# Editing a nanobody against V-type ATP synthase subunit F

The target is subunit F of the V-type ATP synthase from Ignicoccus.

Target sequence: MEEGKVYVITDDITCPLFRLIGASVVRTKDPEETMKALKELIKRPDVAMVMVSYDVAVGKEEEIRNLAAEISKPVITLIPGRVHKPPKLDPNKVLLRALGFG

Starting nanobody, numbered sequentially rather than by an antibody scheme: QVQLVESGGGLVQAGGSLRLSCAASGRTSSINTMAWFRQAPGKEREFVAAVNRGGSTKYADSVKGRFTISRDNAKNTVFLQMNSLKPEDTAVYYCAASDDPALPRYDFFYGYWGQGTQVTVSS

Computed backbone of the complex, before any changes:
Amino acid sequence: MEEGKVYVITDDITCPLFRLIGASVVRTKDPEETMKALKELIKRPDVAMVMVSYDVAVGKEEEIRNLAAEISKPVITLIPGRVHKPPKLDPNKVLLRALGFG
Amino acid sequence: QVQLVESGGGLVQAGGSLRLSCAASGRTSSINTMAWFRQAPGKEREFVAAVNRGGSTKYADSVKGRFTISRDNAKNTVFLQMNSLKPEDTAVYYCAASDDPALPRYDFFYGYWGQGTQVTVSS
Repeated sequence: MEEGKVYVITDDITCPLFRLIGASVVRTKDPEETMKALKELIKRPDVAMVMVSYDVAVGKEEEIRNLAAEISKPVITLIPGRVHKPPKLDPNKVLLRALGFG
Repeated sequence: QVQLVESGGGLVQAGGSLRLSCAASGRTSSINTMAWFRQAPGKEREFVAAVNRGGSTKYADSVKGRFTISRDNAKNTVFLQMNSLKPEDTAVYYCAASDDPALPRYDFFYGYWGQGTQVTVSS
């Protein structure tokens, strides 16, 4: 299990499905951060898979596909992102999260 | 959910020292690496130092030899001893935590963040 870590690179840290499958989530804001994260993760011997959301890979899709084809480990794949703005957040919940009260 | 609270910031003359603390609370069993980042006005947030649960450390080149990171695993607290402070060290210092043991240098590997503590080094 430790040699089989799964990472998700995304801008949506609130999606519970990633945590349910045991993935570690790396939040990036744009494709440049995504490429930095991806290049760091491929150096790690305990990473089996890196899933990259299309939402943070715009303009870098081909570069990512080329990298995925060049290496056998980790498995690198692009996954569907969220194409719509998320529902408006409750301001009280946002404040509580910012203060560390989940 | 993990909450991080920094303390120990303040105003100090160049050449002086400060010790920062960051206490983690909540579901701390998932924490492996704790780290310090800093952000000066108008600059991007930059890595300062990290320590994992096993005691391994990593430092930015700009602070190596002057800053020492340490942690108390029982209390889930990380410390940053800052010696020989320079005006260039002036910044807001942020505590961060991650389940990742690899001592990552990029801020996007860290899932939990404190609100920051101001360090000002006067010349």

All structures and binding effects here come from computation, not from measurement.

## Step 1

The variant Pro101Val + Ala102Gly + Arg105Gln + Phe109Leu, all in the binder's CDR3 loop, gives a large predicted loss of affinity. Originally, Phe109 rests against the target's Val26, Ala37, Glu40 and Leu41, and Ala102 against its Arg44, while the other two hardly reach it. The variant cannot be placed reliably. Smaller side chains may weaken those contacts, but no single edit can be blamed. The starting design remains the running best.

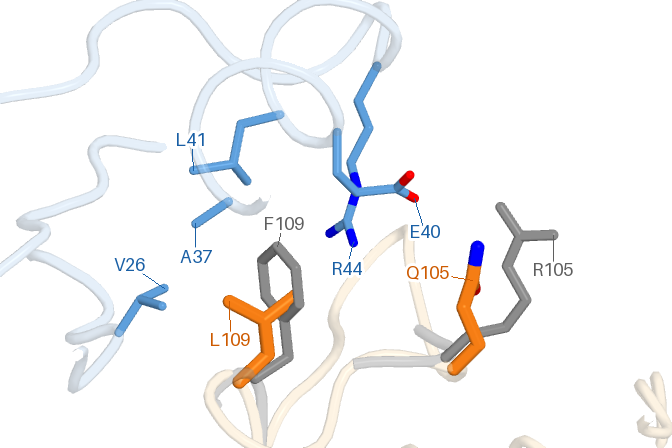
Phe109Leu and Arg105Gln overlaid on the earlier pose near target Val26, Glu40 and Arg44, with old side chains gray, new ones orange and target residues blue. Throughout, dashed lines are the polar contacts of just the one model drawn; some don't hold up in repeat predictions, and the text doesn't count them.

## Step 2

Modeled next is Asp100Phe, also in CDR3, and it appears to impair binding severely. Asp100 forms a salt bridge with the target's Arg44, which an uncharged ring cannot replace. That may be why no dependable pose emerges. The aspartate stays.

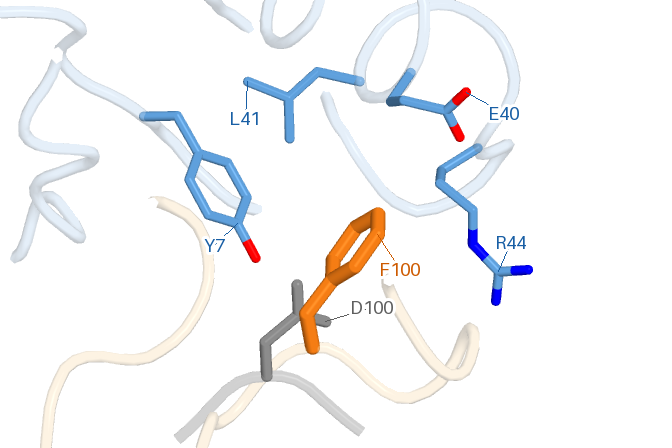
Asp100Phe near target Tyr7, Leu41 and Arg44.

## Step 3

The predicted interface with Ala102Tyr is far better than that of the running best. Alanine touches only the target's Arg44. Tyrosine extends along the same target loop to Pro45 and Asp46, hydrogen bonding to the latter. A broad ring with a polar tip plausibly suits this charged surface. The edit is carried forward.

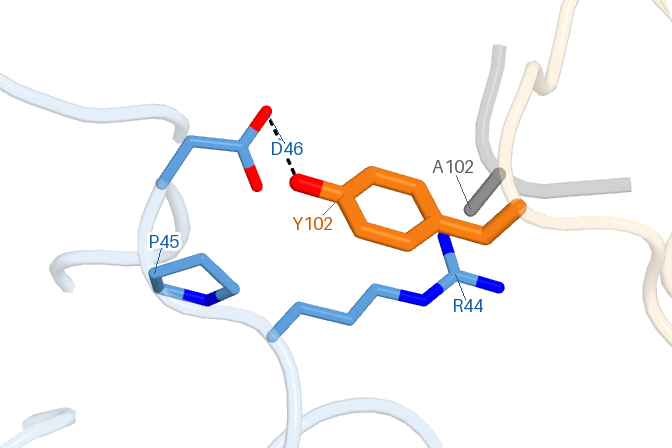
Ala102Tyr beside target Arg44, Pro45 and Asp46.

## Step 4

In terms of predicted binding, Pro104Glu + Arg105His + Tyr106Leu + Phe108Leu is an improvement over the running best. Within CDR3, Pro104 only grazes the target's Arg44, whereas Glu104 forms a salt bridge with it, though it also lies against the like-charged Glu40. His105 brushes Glu40, where arginine had no lasting contact. Leu106 keeps tyrosine's contact with target Lys36 and adds Glu40. Phe108 covers target Val26, Thr28, Glu33, Lys36 and Ala37, but Leu108 retains only Glu33.

The binder's neighboring residues adjust. Asp100 gains a hydrogen bond to target Tyr7 while nearing the like-charged Asp46, Phe109 also reaches Tyr7, and Tyr102 loses Pro45 and Asp46. This step cannot apportion the credit, and all four edits join the running best.

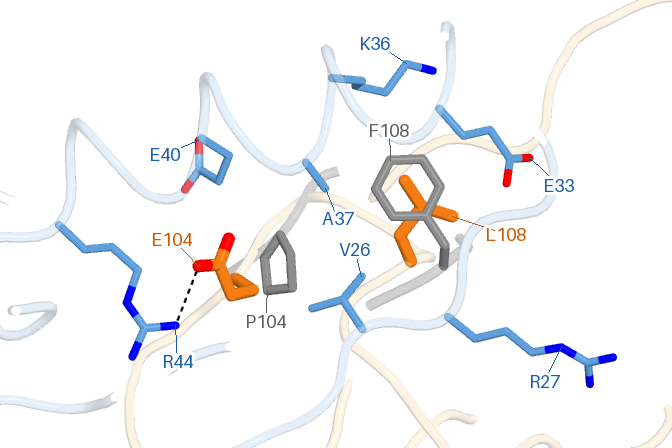
Phe108Leu and Pro104Glu near target Glu33, Glu40 and Arg44.

## Step 5

With Tyr102Gln + Glu104Phe + His105Ser + Leu108Tyr, the nanobody is likely a much poorer binder than the running best. Its position on the target becomes uncertain. Removing both a ring and a negative charge beside the target's Arg44 may contribute. The variant is dropped.

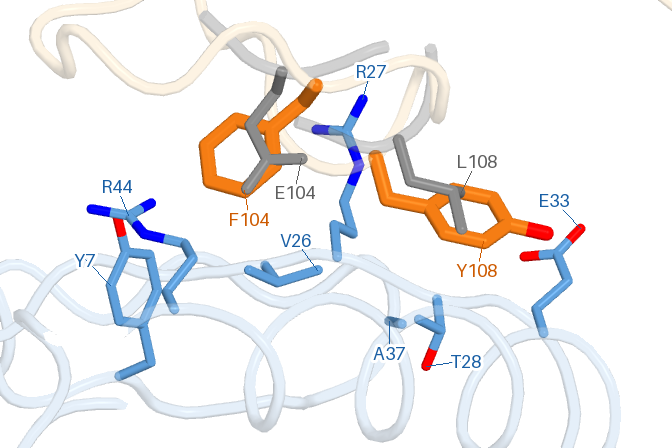
Leu108Tyr and Glu104Phe near target Val26, Glu33 and Arg44.

## Step 6

Leu108Tyr alone is flagged for a large predicted affinity loss. Tyrosine keeps leucine's contact with the target's Glu33 and adds Val26 and Ala37, so the contacts do not explain the result. Leucine stays.

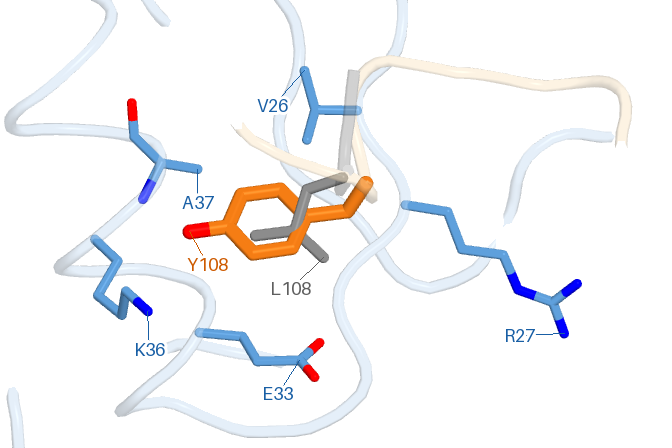
Leu108Tyr beside target Val26, Glu33 and Ala37.

## Step 7

The variant Tyr102Phe + Leu106Trp + Leu108Thr + Phe109Tyr brings a steep fall in predicted affinity. No trustworthy pose is found. Tyr109 would bring a hydroxyl toward the target's nonpolar Val26, Ala37 and Leu41, and Trp106 would add bulk by its Lys36 and Glu40. Either could be costly, but neither is isolated. Nothing is kept.

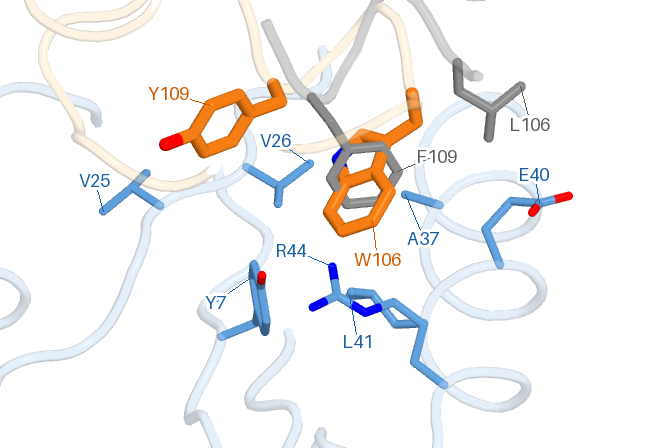
Phe109Tyr and Leu106Trp near target Val26, Glu40 and Leu41.

## Step 8

Modeling Asp100Met + Tyr102Val + Glu104Gln + Leu108Ile suggests badly impaired binding. Both acidic side chains that pair with the target's Arg44 become neutral, a plausible reason why the binder finds no clear placement. The running best stands.

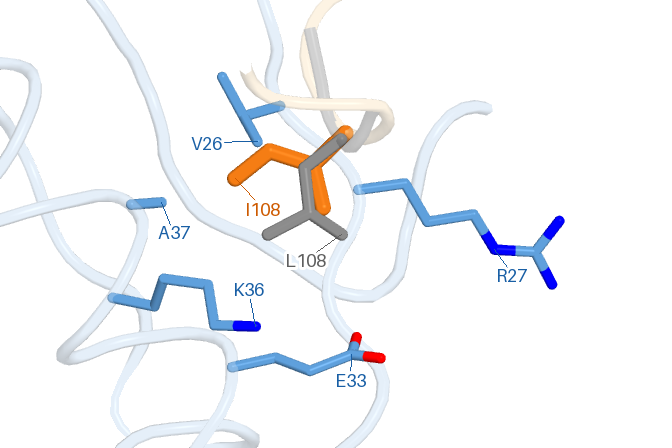
Leu108Ile overlaid on the earlier pose near target Val26, Glu33 and Ala37.

## Step 9

With Asp100Arg + Tyr102Leu + Leu108Tyr + Phe109Tyr, the computed interface is far worse than that of the running best. The pose is unresolved. Arg100 would replace attraction to the target's Arg44 with repulsion, although Leu108Tyr is already damaging alone. These edits are discarded.

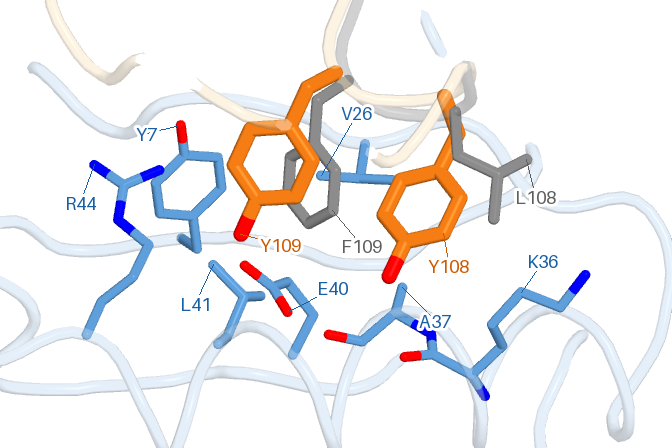
Leu108Tyr and Phe109Tyr overlaid on the earlier pose near target Tyr7, Val26 and Ala37.

## Step 10

For predicted binding, Phe109Trp is a major setback from the running best. Phenylalanine sits between the target's strand residues Tyr7 and Val26 and its helix residues Ala37, Glu40 and Leu41. With tryptophan, no reliable complex emerges, perhaps because the larger ring system does not fit there. Phe109 stays.

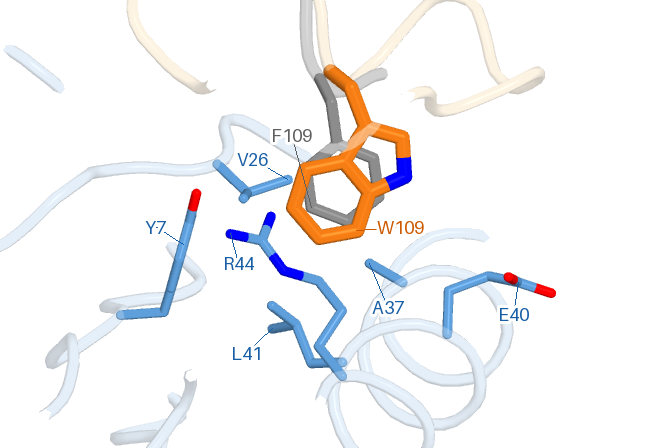
Phe109Trp among target Tyr7, Val26, Ala37 and Leu41.

## Step 11

Tyr102Gln likely makes a much weaker binder than the running best. Both side chains lie against the target's Arg44, so contacts alone do not explain the difference. A flat aromatic face may support arginine better than a flexible amide does. Tyrosine is retained.

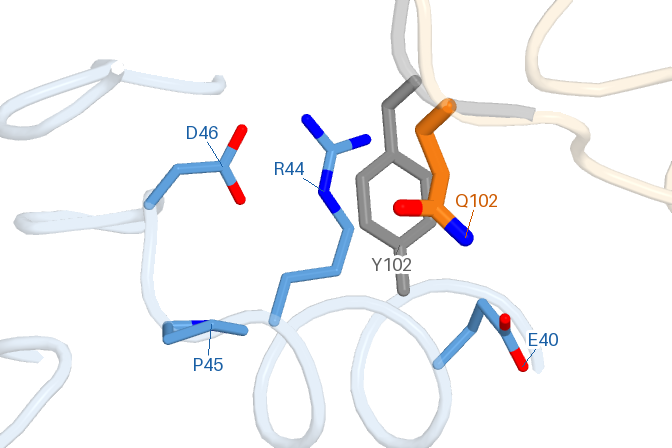
Tyr102Gln near target Arg44, Pro45 and Asp46.

## Step 12

The flag on Leu108Phe is a large expected loss of affinity. Restoring the original ring extends contact from the target's Glu33 to Val26, Lys36 and Ala37, and the binder's Asp100 gains a salt bridge with target Lys5. Again, added contacts do not account for the outcome. This isolated reversal supports keeping Leu108 in the loop as remodeled in step 4.

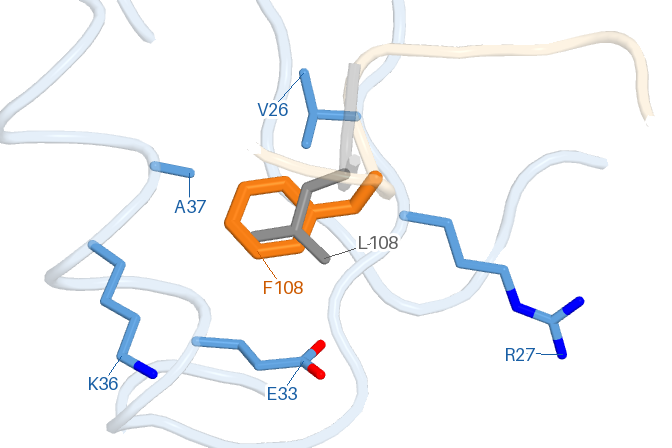
Leu108Phe beside target Val26, Glu33, Lys36 and Ala37.

## Step 13

The variant Tyr102Arg shows a sharp drop in predicted affinity. It puts a positive charge where the ring meets the target's positive Arg44, and repulsion could explain the absence of a credible pose. The edit is rejected.

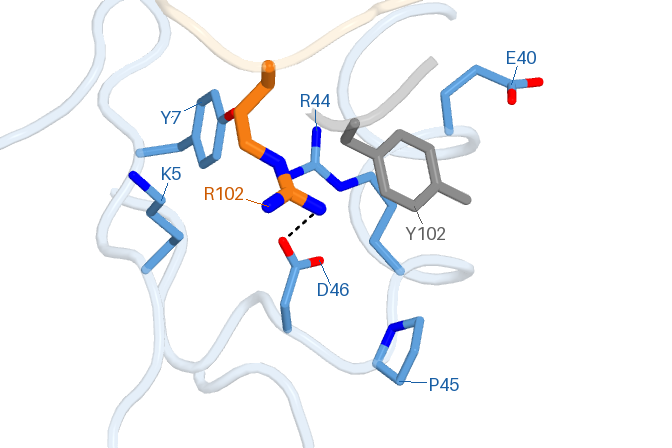
Tyr102Arg near target Arg44 and Asp46.

## Step 14

When Asp100Thr is modeled, binding appears greatly impaired. Threonine can hydrogen bond but cannot replace the salt bridge to the target's Arg44, and the placement becomes unreliable. Together with step 2, this suggests that the charge matters. Asp100 remains.

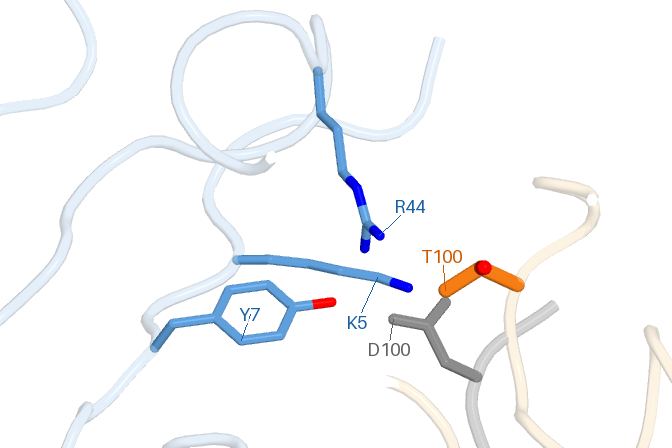
Asp100Thr near target Lys5, Tyr7 and Arg44.

## Step 15

The interface with Tyr102Gln + Glu104Phe + Leu106Tyr + Leu108Tyr is likely far worse than that of the running best. No convincing pose results. The edits at 102 and 108 each do harm alone, so little can be learned about the other two. None is adopted.

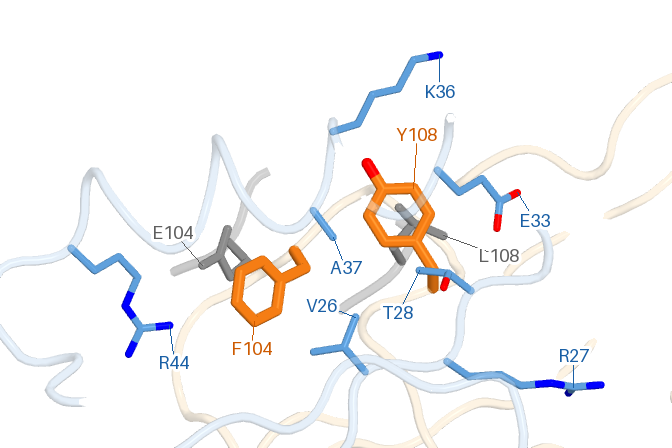
Leu108Tyr and Glu104Phe near target Glu33, Lys36 and Arg44.

## Step 16

In modeled binding, Tyr102Gln + Glu104Ala + His105Arg + Leu108Phe falls far behind the running best. The binder has no well-defined placement. Alanine cannot form Glu104's salt bridge with the target's Arg44, but Tyr102Gln or Leu108Phe could account for the decline. The variant is set aside.

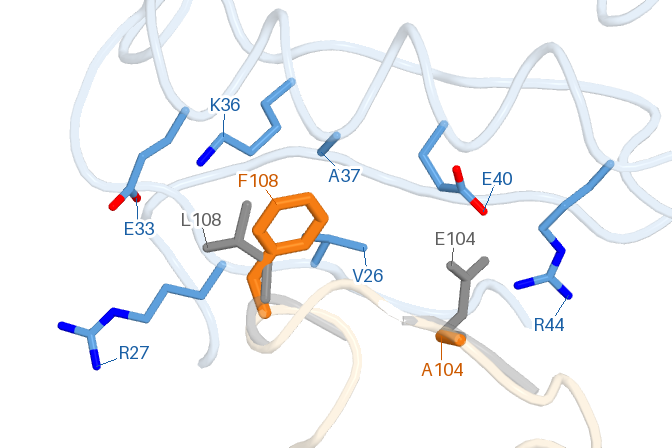
Leu108Phe and Glu104Ala overlaid on the earlier pose near target Glu33, Glu40 and Arg44.

## Step 17

Asp100His + Tyr102Asn + Leu106Trp + Leu108Arg likely yields a far poorer binder than the running best. An acid and a ring beside the target's Arg44 disappear, and bulkier residues replace the leucines along its helix. Arg108 might in principle pair with target Glu33, but no reliable pose supports this. The running best is unchanged.

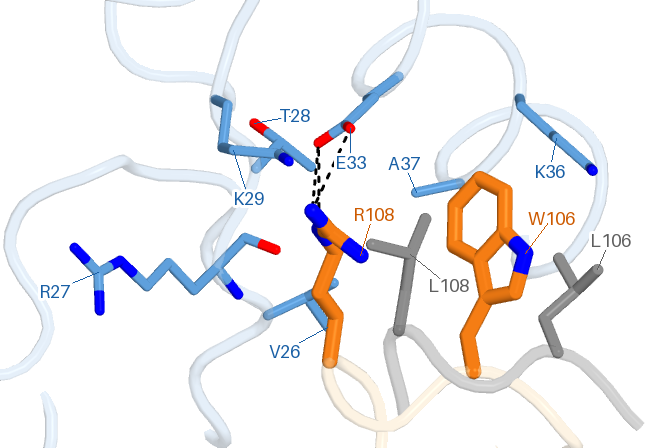
Leu108Arg and Leu106Trp near target Glu33, Lys36 and Ala37.

## What the target wants from a binder

The overall best is the step 4 design, carrying Ala102Tyr + Pro104Glu + Arg105His + Tyr106Leu + Phe108Leu. It is predicted to bind far better than the starting nanobody, with moderate confidence in its interface.

Final sequence: QVQLVESGGGLVQAGGSLRLSCAASGRTSSINTMAWFRQAPGKEREFVAAVNRGGSTKYADSVKGRFTISRDNAKNTVFLQMNSLKPEDTAVYYCAASDDPYLEHLDLFYGYWGQGTQVTVSS

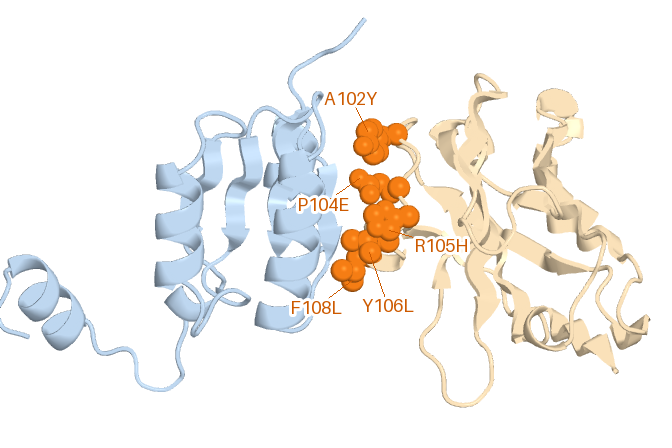
The final complex, with the target pale blue, the binder pale orange and side chains that differ from the start as orange spheres.

CDR3 carries the modeled interface. Around the target's Arg44, the predictions favor negative charge and an aromatic face, supplied by the binder's Asp100, Tyr102 and Glu104. Single edits support the first two, while Glu104 is only ever changed alongside others.

Between the target's strands and helix, the predictions favor phenylalanine at binder position 109. Along the helix, they favor leucine at 108, by Glu33. Leu106 meets target Lys36 and Glu40, but its own contribution is untested, as is that of the peripheral His105.

The predictions argue against neutralizing Asp100, placing glutamine or arginine at 102, and enlarging 109 to tryptophan. In the final loop they also disfavor phenylalanine or tyrosine at 108, even though those rings touch more of the target.